# Substitutions in a minibinder against O-acetyl-ADP-ribose deacetylase

The target is a bacterial O-acetyl-ADP-ribose deacetylase, a Macro domain protein also known as a regulator of RNase III. The site spans several loops, the neighboring strands and the end of a helix, and mixes acidic side chains with arginines and exposed backbone.

Target sequence: MIIESGGDLLNDDAQALVNPVNTVGVMGKGLALQFKRAFPEVFDAYAKACAAGEVRPGRVFPVSLGEGRWVLNFPTKRHWRGKSRLQDIETGLDDLVRLAGELELTSIAVPPLGCGHGGLPWAQVRSLITEKLGGLPAEVRLYGPGTPGPPAGAARHRECRDGPSPRR

Starting binder, 64 residues: MLNLTKEEASFLKGILYGAQFRLRKAYKKAKDEGASEGRIESLAARRKLVRELIRKVDEAKRAN

Backbone model:
């Protein structure tokens, strides 16, 4: 079951929170930076796993929060400067389905995977998330890329098309 | 009929997530150590019950 959600994903009471990451060990912008600030121990485990080559596209890297809750680090970019690939999202979603069963997850909060700095169109990513996760017994709380209001009139809301930003 | 506020439901789910986590660990440990079939079945039944309770708490929250 997929429920459209709004607001701050980090405040969701879901059993698992999905964190969009790269594979090189940097949580420097956007939602990933918010995860690093809220859960420094998750960043430490993620960075160590990246250094060991254990964080790869198409594989979700779970980190326990200790109380039966999880952060699921989902690689959406191979490098923080690069773009997302829809196939990496698709393969990653297949692995998320596997983990949801293994961990017996009852609810999962999912961000717009690969849509911000990754540049993928939200409509395609939303359709893929719905297709892959819609059959899970878990409740999927799907967060959109912008304001919760309707995105009527296609140009009002930026899709997840943001190029890499130069760092200041 | 049990009516739960958002805060009460979130608190109960925190407790239930912890119980689920501990039962999953106990189940894995029991299997790894070759525990009796009766103990393994009891742990599996309790894991299922906890999942059903979490679902019921979420349903009660949505009804209110």
């Amino acid at each position: 079951m997929i429920i459209e959600s709004g607001g701050d994903l980090l405040n969701d009471d879901a059993q698992a929170l999905v964190n969009p990451v790269n594979t090189v060990g940097v949580m420097g912008k956007g939602l990933a930076l918010q995860f690093k600030r809220a859960f420094p121990e998750v960043f430490d485990a993620y960075a160590k796993a990246c250094a060991a080559g254990e964080v790869r596209p198409g594989r979700v890297f779970p980190v326990s929060l200790g109380e039966g809750r999880w952060v699921l680090n989902f690689p959406t970019k191979r490098h923080w400067r690069g773009k997302s690939r829809l196939q990496d999202i698709e393969t990653g979603l297949d692995d998320l389905v596997r983990l949801a069963g293994e961990l017996e997850l009852t609810s999962i909060a999912v961000p717009p995977l690969g849509c911000g700095h990754g540049g993928l169109p939200w409509a395609q990513v939303r359709s893929l998330i719905t297709e892959k996760l819609g059959g899970l017994p878990a409740e999927v709380r799907l967060y959109g890329p912008g304001t919760p209001g309707p995105p009527a009139g296609a140009a009002r809301h930026r899709e997840c098309r943001d190029g890499p930003s130069p760092r200041r | 009929m049990l009516n739960l506020t958002k805060e009460e439901a979130s608190f109960l789910k925190g407790i239930l997530y912890g119980a689920q986590f501990r039962l999953r660990k106990a189940y894995k440990k029991a299997k790894d150590e070759g525990a009796s079939e009766g103990r393994i079945e009891s742990l599996a039944a309790r894991r299922k019950l906890v999942r059903e309770l979490i679902r019921k708490v979420d349903e009660a929250k949505r009804a209110n």

The binder's helix 1 lies along target residues D13 to Q15, G68 and R69, while helix 2 faces target E104, T106, E139 and R141. Each round makes one or more substitutions in the binder and is compared with the running best. All structures and binding effects here are computed, not measured.

## Round 1: R51->H

R51->H scores about level with the starting design, which remains the running best. On helix 2, arginine forms a salt bridge with target E104, whereas the shorter, mostly neutral histidine rests against target T106. Either the new packing offsets the lost charge pair, or that pair contributes little.

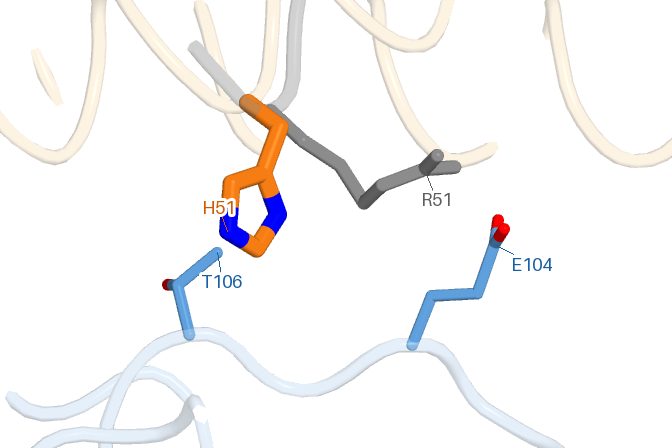
R51->H beside target E104 and T106, with the old side chain gray, the new one orange and target residues blue. Dashes in these pictures mark polar contacts in a single prediction; the discussion ignores those that don't recur across predictions.

## Round 2: S10->K/Q20->R/R62->N

S10->K/Q20->R/R62->N ranks worse and is dropped. Originally, binder S10 hydrogen-bonds to target D13, Q20 to target Q15 and the E104 backbone, and R62 pairs with target E139. The variant has no reliable docked position, and the loss cannot be assigned to any one substitution.

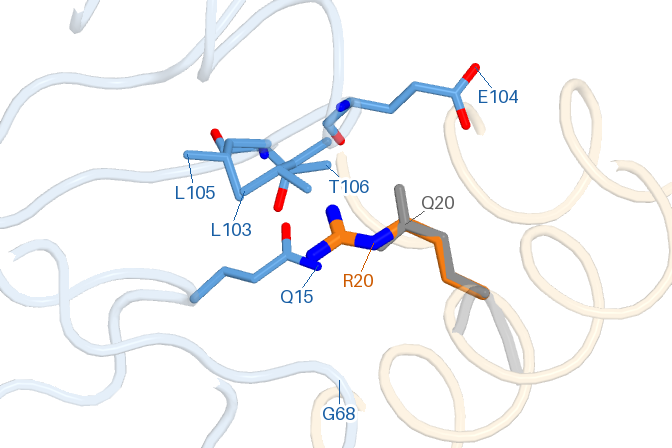
Q20->R overlaid on the earlier pose, near target Q15, E104 and T106.

## Round 3: R24->A/K61->E

With R24->A/K61->E, predicted binding is weaker and the placement becomes uncertain, so neither is kept. Alanine cannot make binder R24's hydrogen bond to the target E102 backbone. Glutamate at 61 would turn a salt bridge with target D13 into a repulsion. Either could be responsible.

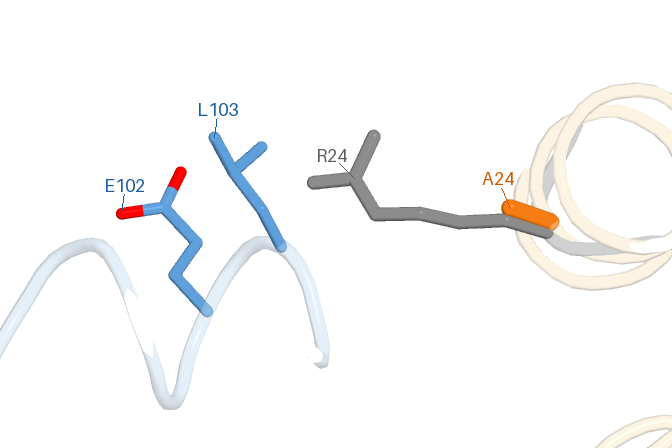
R24->A overlaid on the earlier pose, beside target E102 and L103.

## Round 4: Q20->K

Q20->K scores below the running best, with no dependable pose, and is discarded. Glutamine's amide can both donate and accept hydrogen bonds, which suits its place between target Q15 and the E104 backbone. Lysine only donates and adds a charge, so it probably cannot reproduce that link.

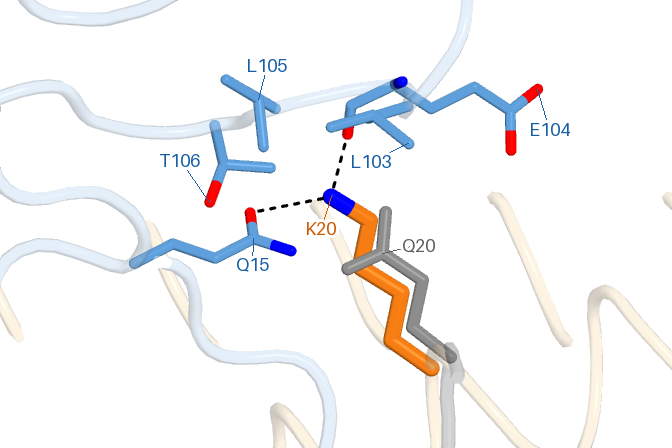
Q20->K among target Q15 and L103 to T106.

## Round 5: Y17->S

Y17->S is predicted to bind more weakly and is rejected. On helix 1, tyrosine packs against target A14, Q15, G68 and R69, and hydrogen-bonds to target S107 and the backbone of D13 and Q15. Serine keeps a hydroxyl but lacks the ring's bulk and reach, which may explain why the binder no longer docks convincingly.

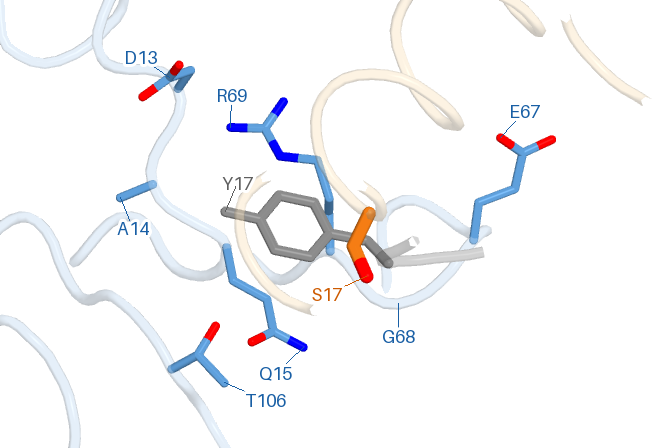
Y17->S with target D13 to Q15 and E67 to R69.

## Round 6: Y17->M

Y17->M also ranks worse, again without a settled pose, so tyrosine stays. Methionine offers hydrophobic bulk but neither a flat ring nor a hydroxyl. Together with the serine result, this suggests that the position needs both packing and well-placed hydrogen bonds.

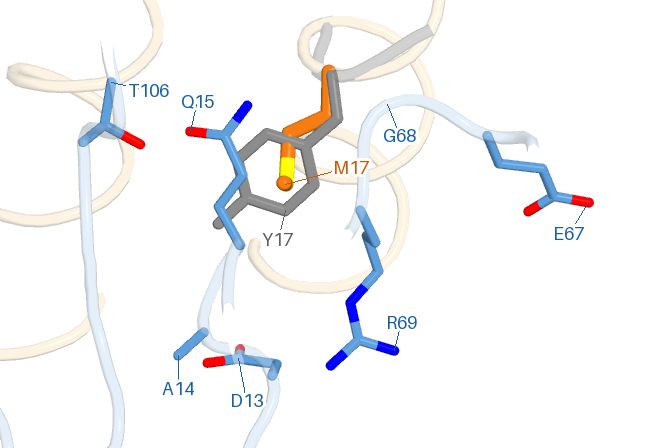
Y17->M overlaid on the earlier pose, near target D13 to Q15 and E67 to R69.

## Round 7: G14->N/Y17->W/Q20->H

The modelled interaction gets weaker with G14->N/Y17->W/Q20->H, and no trustworthy pose emerges. Binder G14 only grazes target E67, but the other substitutions disturb the hydrogen bonds around target Q15: tryptophan is larger than tyrosine and lacks its hydroxyl, and histidine is more rigid than glutamine. Their effects are not separated, and none is retained.

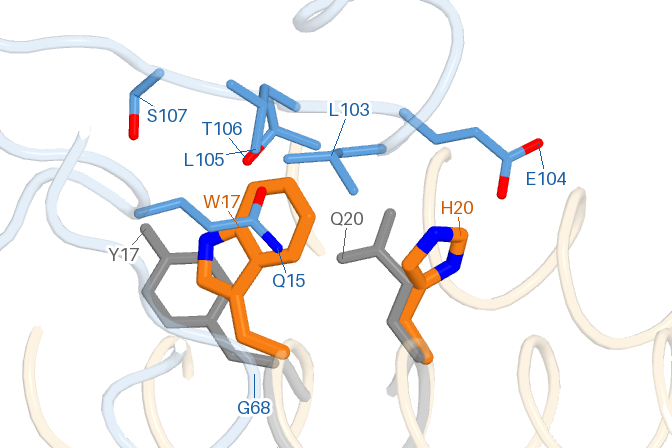
Y17->W/Q20->H overlaid on the earlier pose, with target Q15, G68, E104 and S107.

## Round 8: F11->A/G14->Q

F11->A/G14->Q scores above the starting design and becomes the running best. Binder position 11 has no lasting target contact before or after, and Q14 merely brushes target E67 and R69. Elsewhere, binder R62 gains packing against target I3. These contacts explain little, though replacing glycine may steady helix 1.

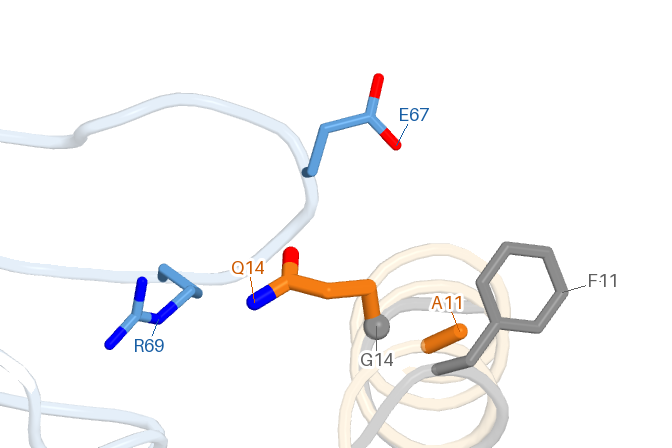
F11->A/G14->Q with target E67 and R69.

## Round 9: K13->L

K13->L is predicted to bind more tightly and is carried forward. The lysine forms a salt bridge with target D13 but also sits near the positive target R141. Leucine makes only slight contact with that aspartate, and binder R51 loses its salt bridge to target E104. Relief of the repulsion may outweigh these losses.

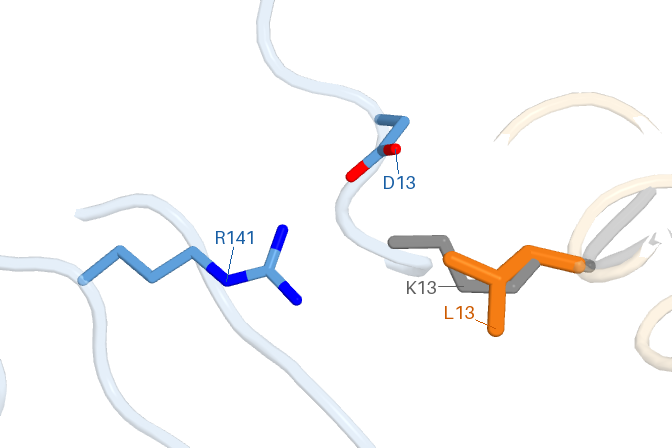
K13->L beside target D13 and R141.

## Round 10: S10->N/R47->N/R51->L

S10->N/R47->N/R51->L ranks far worse and is set aside. Binder N10 preserves the contacts with target D13. On helix 2, N47 trades a salt bridge with target E104 for a hydrogen bond, and L51 packs against that glutamate. Binder R22 also loses a salt bridge that the running best makes with target E67. Removing positive charge beside an acidic surface is a plausible cause, but no substitution is isolated.

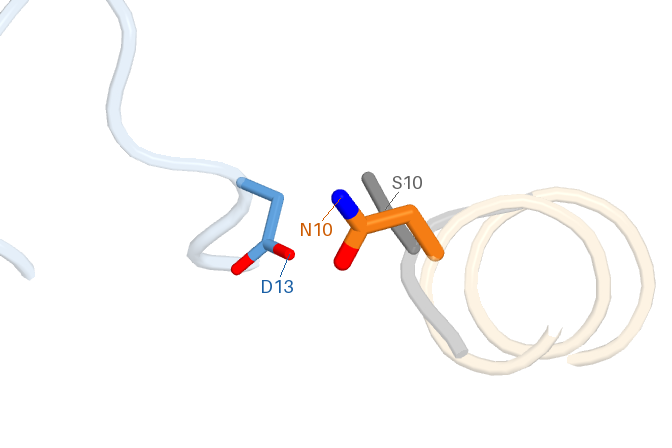
S10->N beside target D13.

## Round 11: G18->K/F21->E

Predicted binding is much weaker with G18->K/F21->E, so the pair is dropped. Binder K18 keeps glycine's backbone hydrogen bond to target E67 and adds packing there, while E21 still rests on target G68 and gains a hydrogen bond to its backbone. However, binder S10 leaves target D13, binder Y17 loses its packing on target A14, and binder R62 approaches the like-charged target R141. The local gains may come at the cost of shifting the binder.

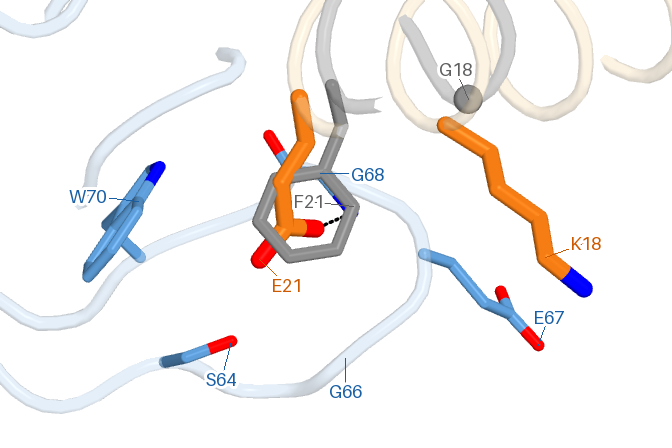
G18->K/F21->E near target G66, E67 and G68.

## Round 12: E52->D/R55->F

The modelled interaction gets stronger with E52->D/R55->F, giving a new running best. Neither original helix 2 residue touches the target consistently, nor does D52. Binder F55, however, packs on target T106 and P137, whose methyl group and ring suit an aromatic partner, and binder R24 gains contact with target L103. The phenylalanine is the likelier contributor, although it is not tested alone.

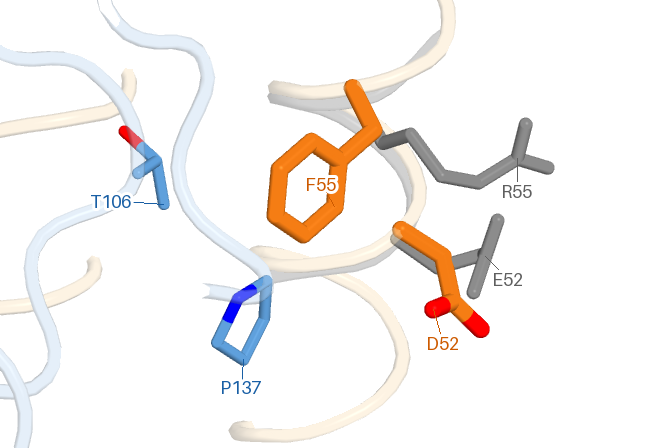
E52->D/R55->F with target T106 and P137.

## Round 13: D58->Y/K61->N

D58->Y/K61->N scores far below the running best, loses a credible pose and is not kept. The substitutions remove salt bridges from binder D58 to target R141 and from binder K61 to target D13. Tyrosine may also be too bulky here, but the causes cannot be separated.

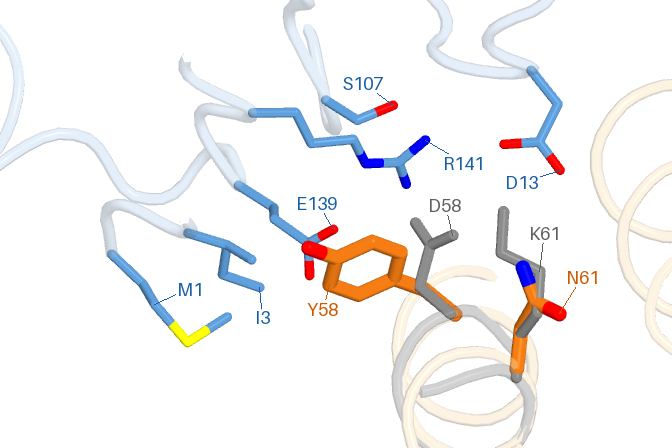
D58->Y/K61->N overlaid on the earlier pose, near target D13, E139 and R141.

## Round 14: D58->N

D58->N ranks better and joins the running best. Aspartate pairs with target R141 but lies close to the acidic target D13 and E139. Asparagine, similar in size but neutral, hydrogen-bonds to the arginine without that repulsion, which probably explains the gain. It also suggests that losing this salt bridge does not by itself account for round 13.

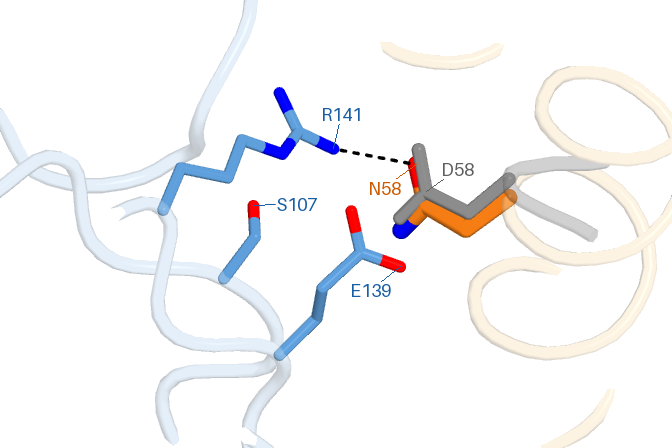
D58->N among target S107, E139 and R141.

## Round 15: F21->D

F21->D leaves predicted binding essentially unchanged, so the running best stands. Aspartate lies against target G68 just as phenylalanine does, suggesting that this helix 1 contact needs no aromatic ring. Negative charge at binder position 21 is therefore unlikely to be the whole explanation for round 11.

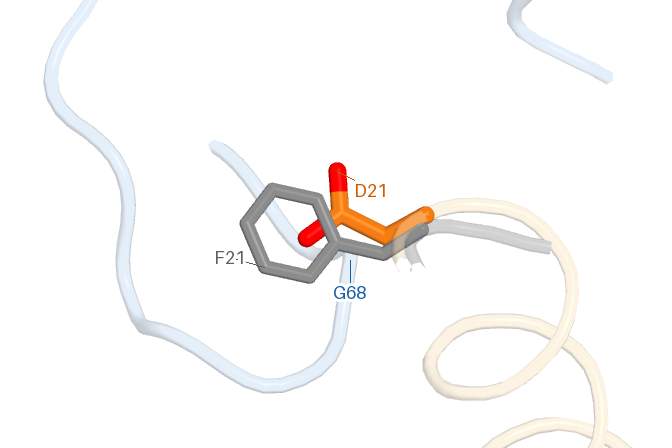
F21->D beside target G68.

## Round 16: F21->D/K28->Y/K56->A

F21->D/K28->Y/K56->A ranks about even with the running best and is not adopted. Binder D21 again packs on target G68. Binder positions 28 and 56 make no persistent target contact with either the old or the new side chains, consistent with the unchanged outcome.

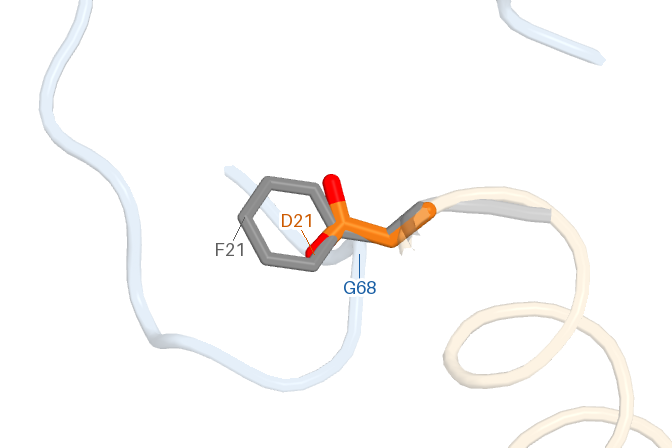
F21->D, one of this round's substitutions, against target G68.

## Round 17: F21->D/R24->K/K28->Y

With F21->D/R24->K/K28->Y, predicted binding is stronger, and all are carried forward. Binder D21 stays on target G68, and Y28 has no regular target contact. Binder K24 retains the hydrogen bond to the target E102 backbone and the packing on E104 but leaves L103, while binder R51 gains packing on target T106. Since the other substitutions appeared in level-scoring variants, R24->K is the likeliest source, perhaps because lysine's smaller tip fits better, though it may depend on its companions.

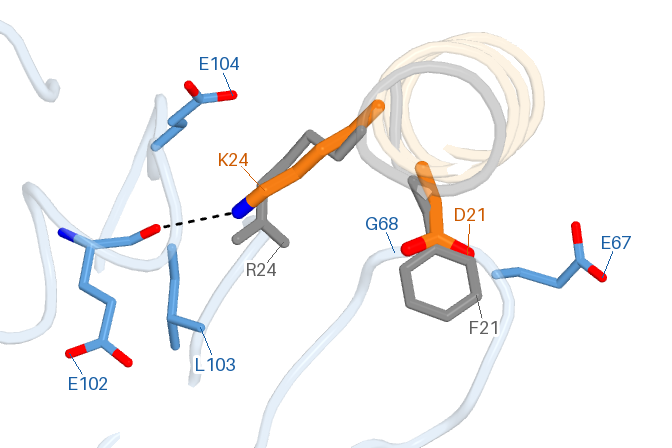
F21->D/R24->K with target G68 and E102 to L103, alongside target E67 and E104.

## The resulting design

The round 17 design is the best overall. It ranks far better than the start, and its interface is predicted with confidence. It carries F11->A/K13->L/G14->Q/F21->D/R24->K/K28->Y/E52->D/R55->F/D58->N.

Final sequence: MLNLTKEEASALLQILYGAQDRLKKAYYKAKDEGASEGRIESLAARRKLVRDLIFKVNEAKRAN

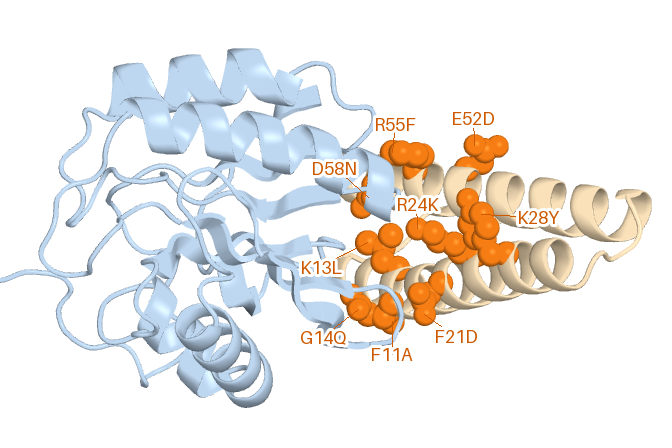
The final complex, with the target pale blue, the binder pale orange and side chains that differ from the start shown as orange spheres.

## What this target wants from a binder

On helix 1, the predictions favor tyrosine at 17, packed between the target's loops, and glutamine at 20, linking target Q15 to the E104 backbone. Every variant replacing either loses its pose. Lysine or arginine at 24 supplies a hydrogen bond to the target E102 backbone, while position 21 accepts phenylalanine or aspartate. Binder S10, G18 and R22 hold target D13 and E67, although their individual importance is untested.

On helix 2, the favored designs place I54 and an aromatic F55 over target T106, with the ring reaching P137. They also keep binder R47, K61 and R62 opposite target E104, D13 and E139, respectively.

Where the target's opposite charges cluster around D13, E139 and R141, the predictions favor neutral residues at binder positions 13 and 58: leucine and asparagine. They argue against adding bulk at 18 and lengthening the polar reach at 21 together, or stripping both arginines from 47 and 51, although these cautions come from combined substitutions. Above all, a salt bridge appears worth keeping only when the charges around it also suit the residue that makes it.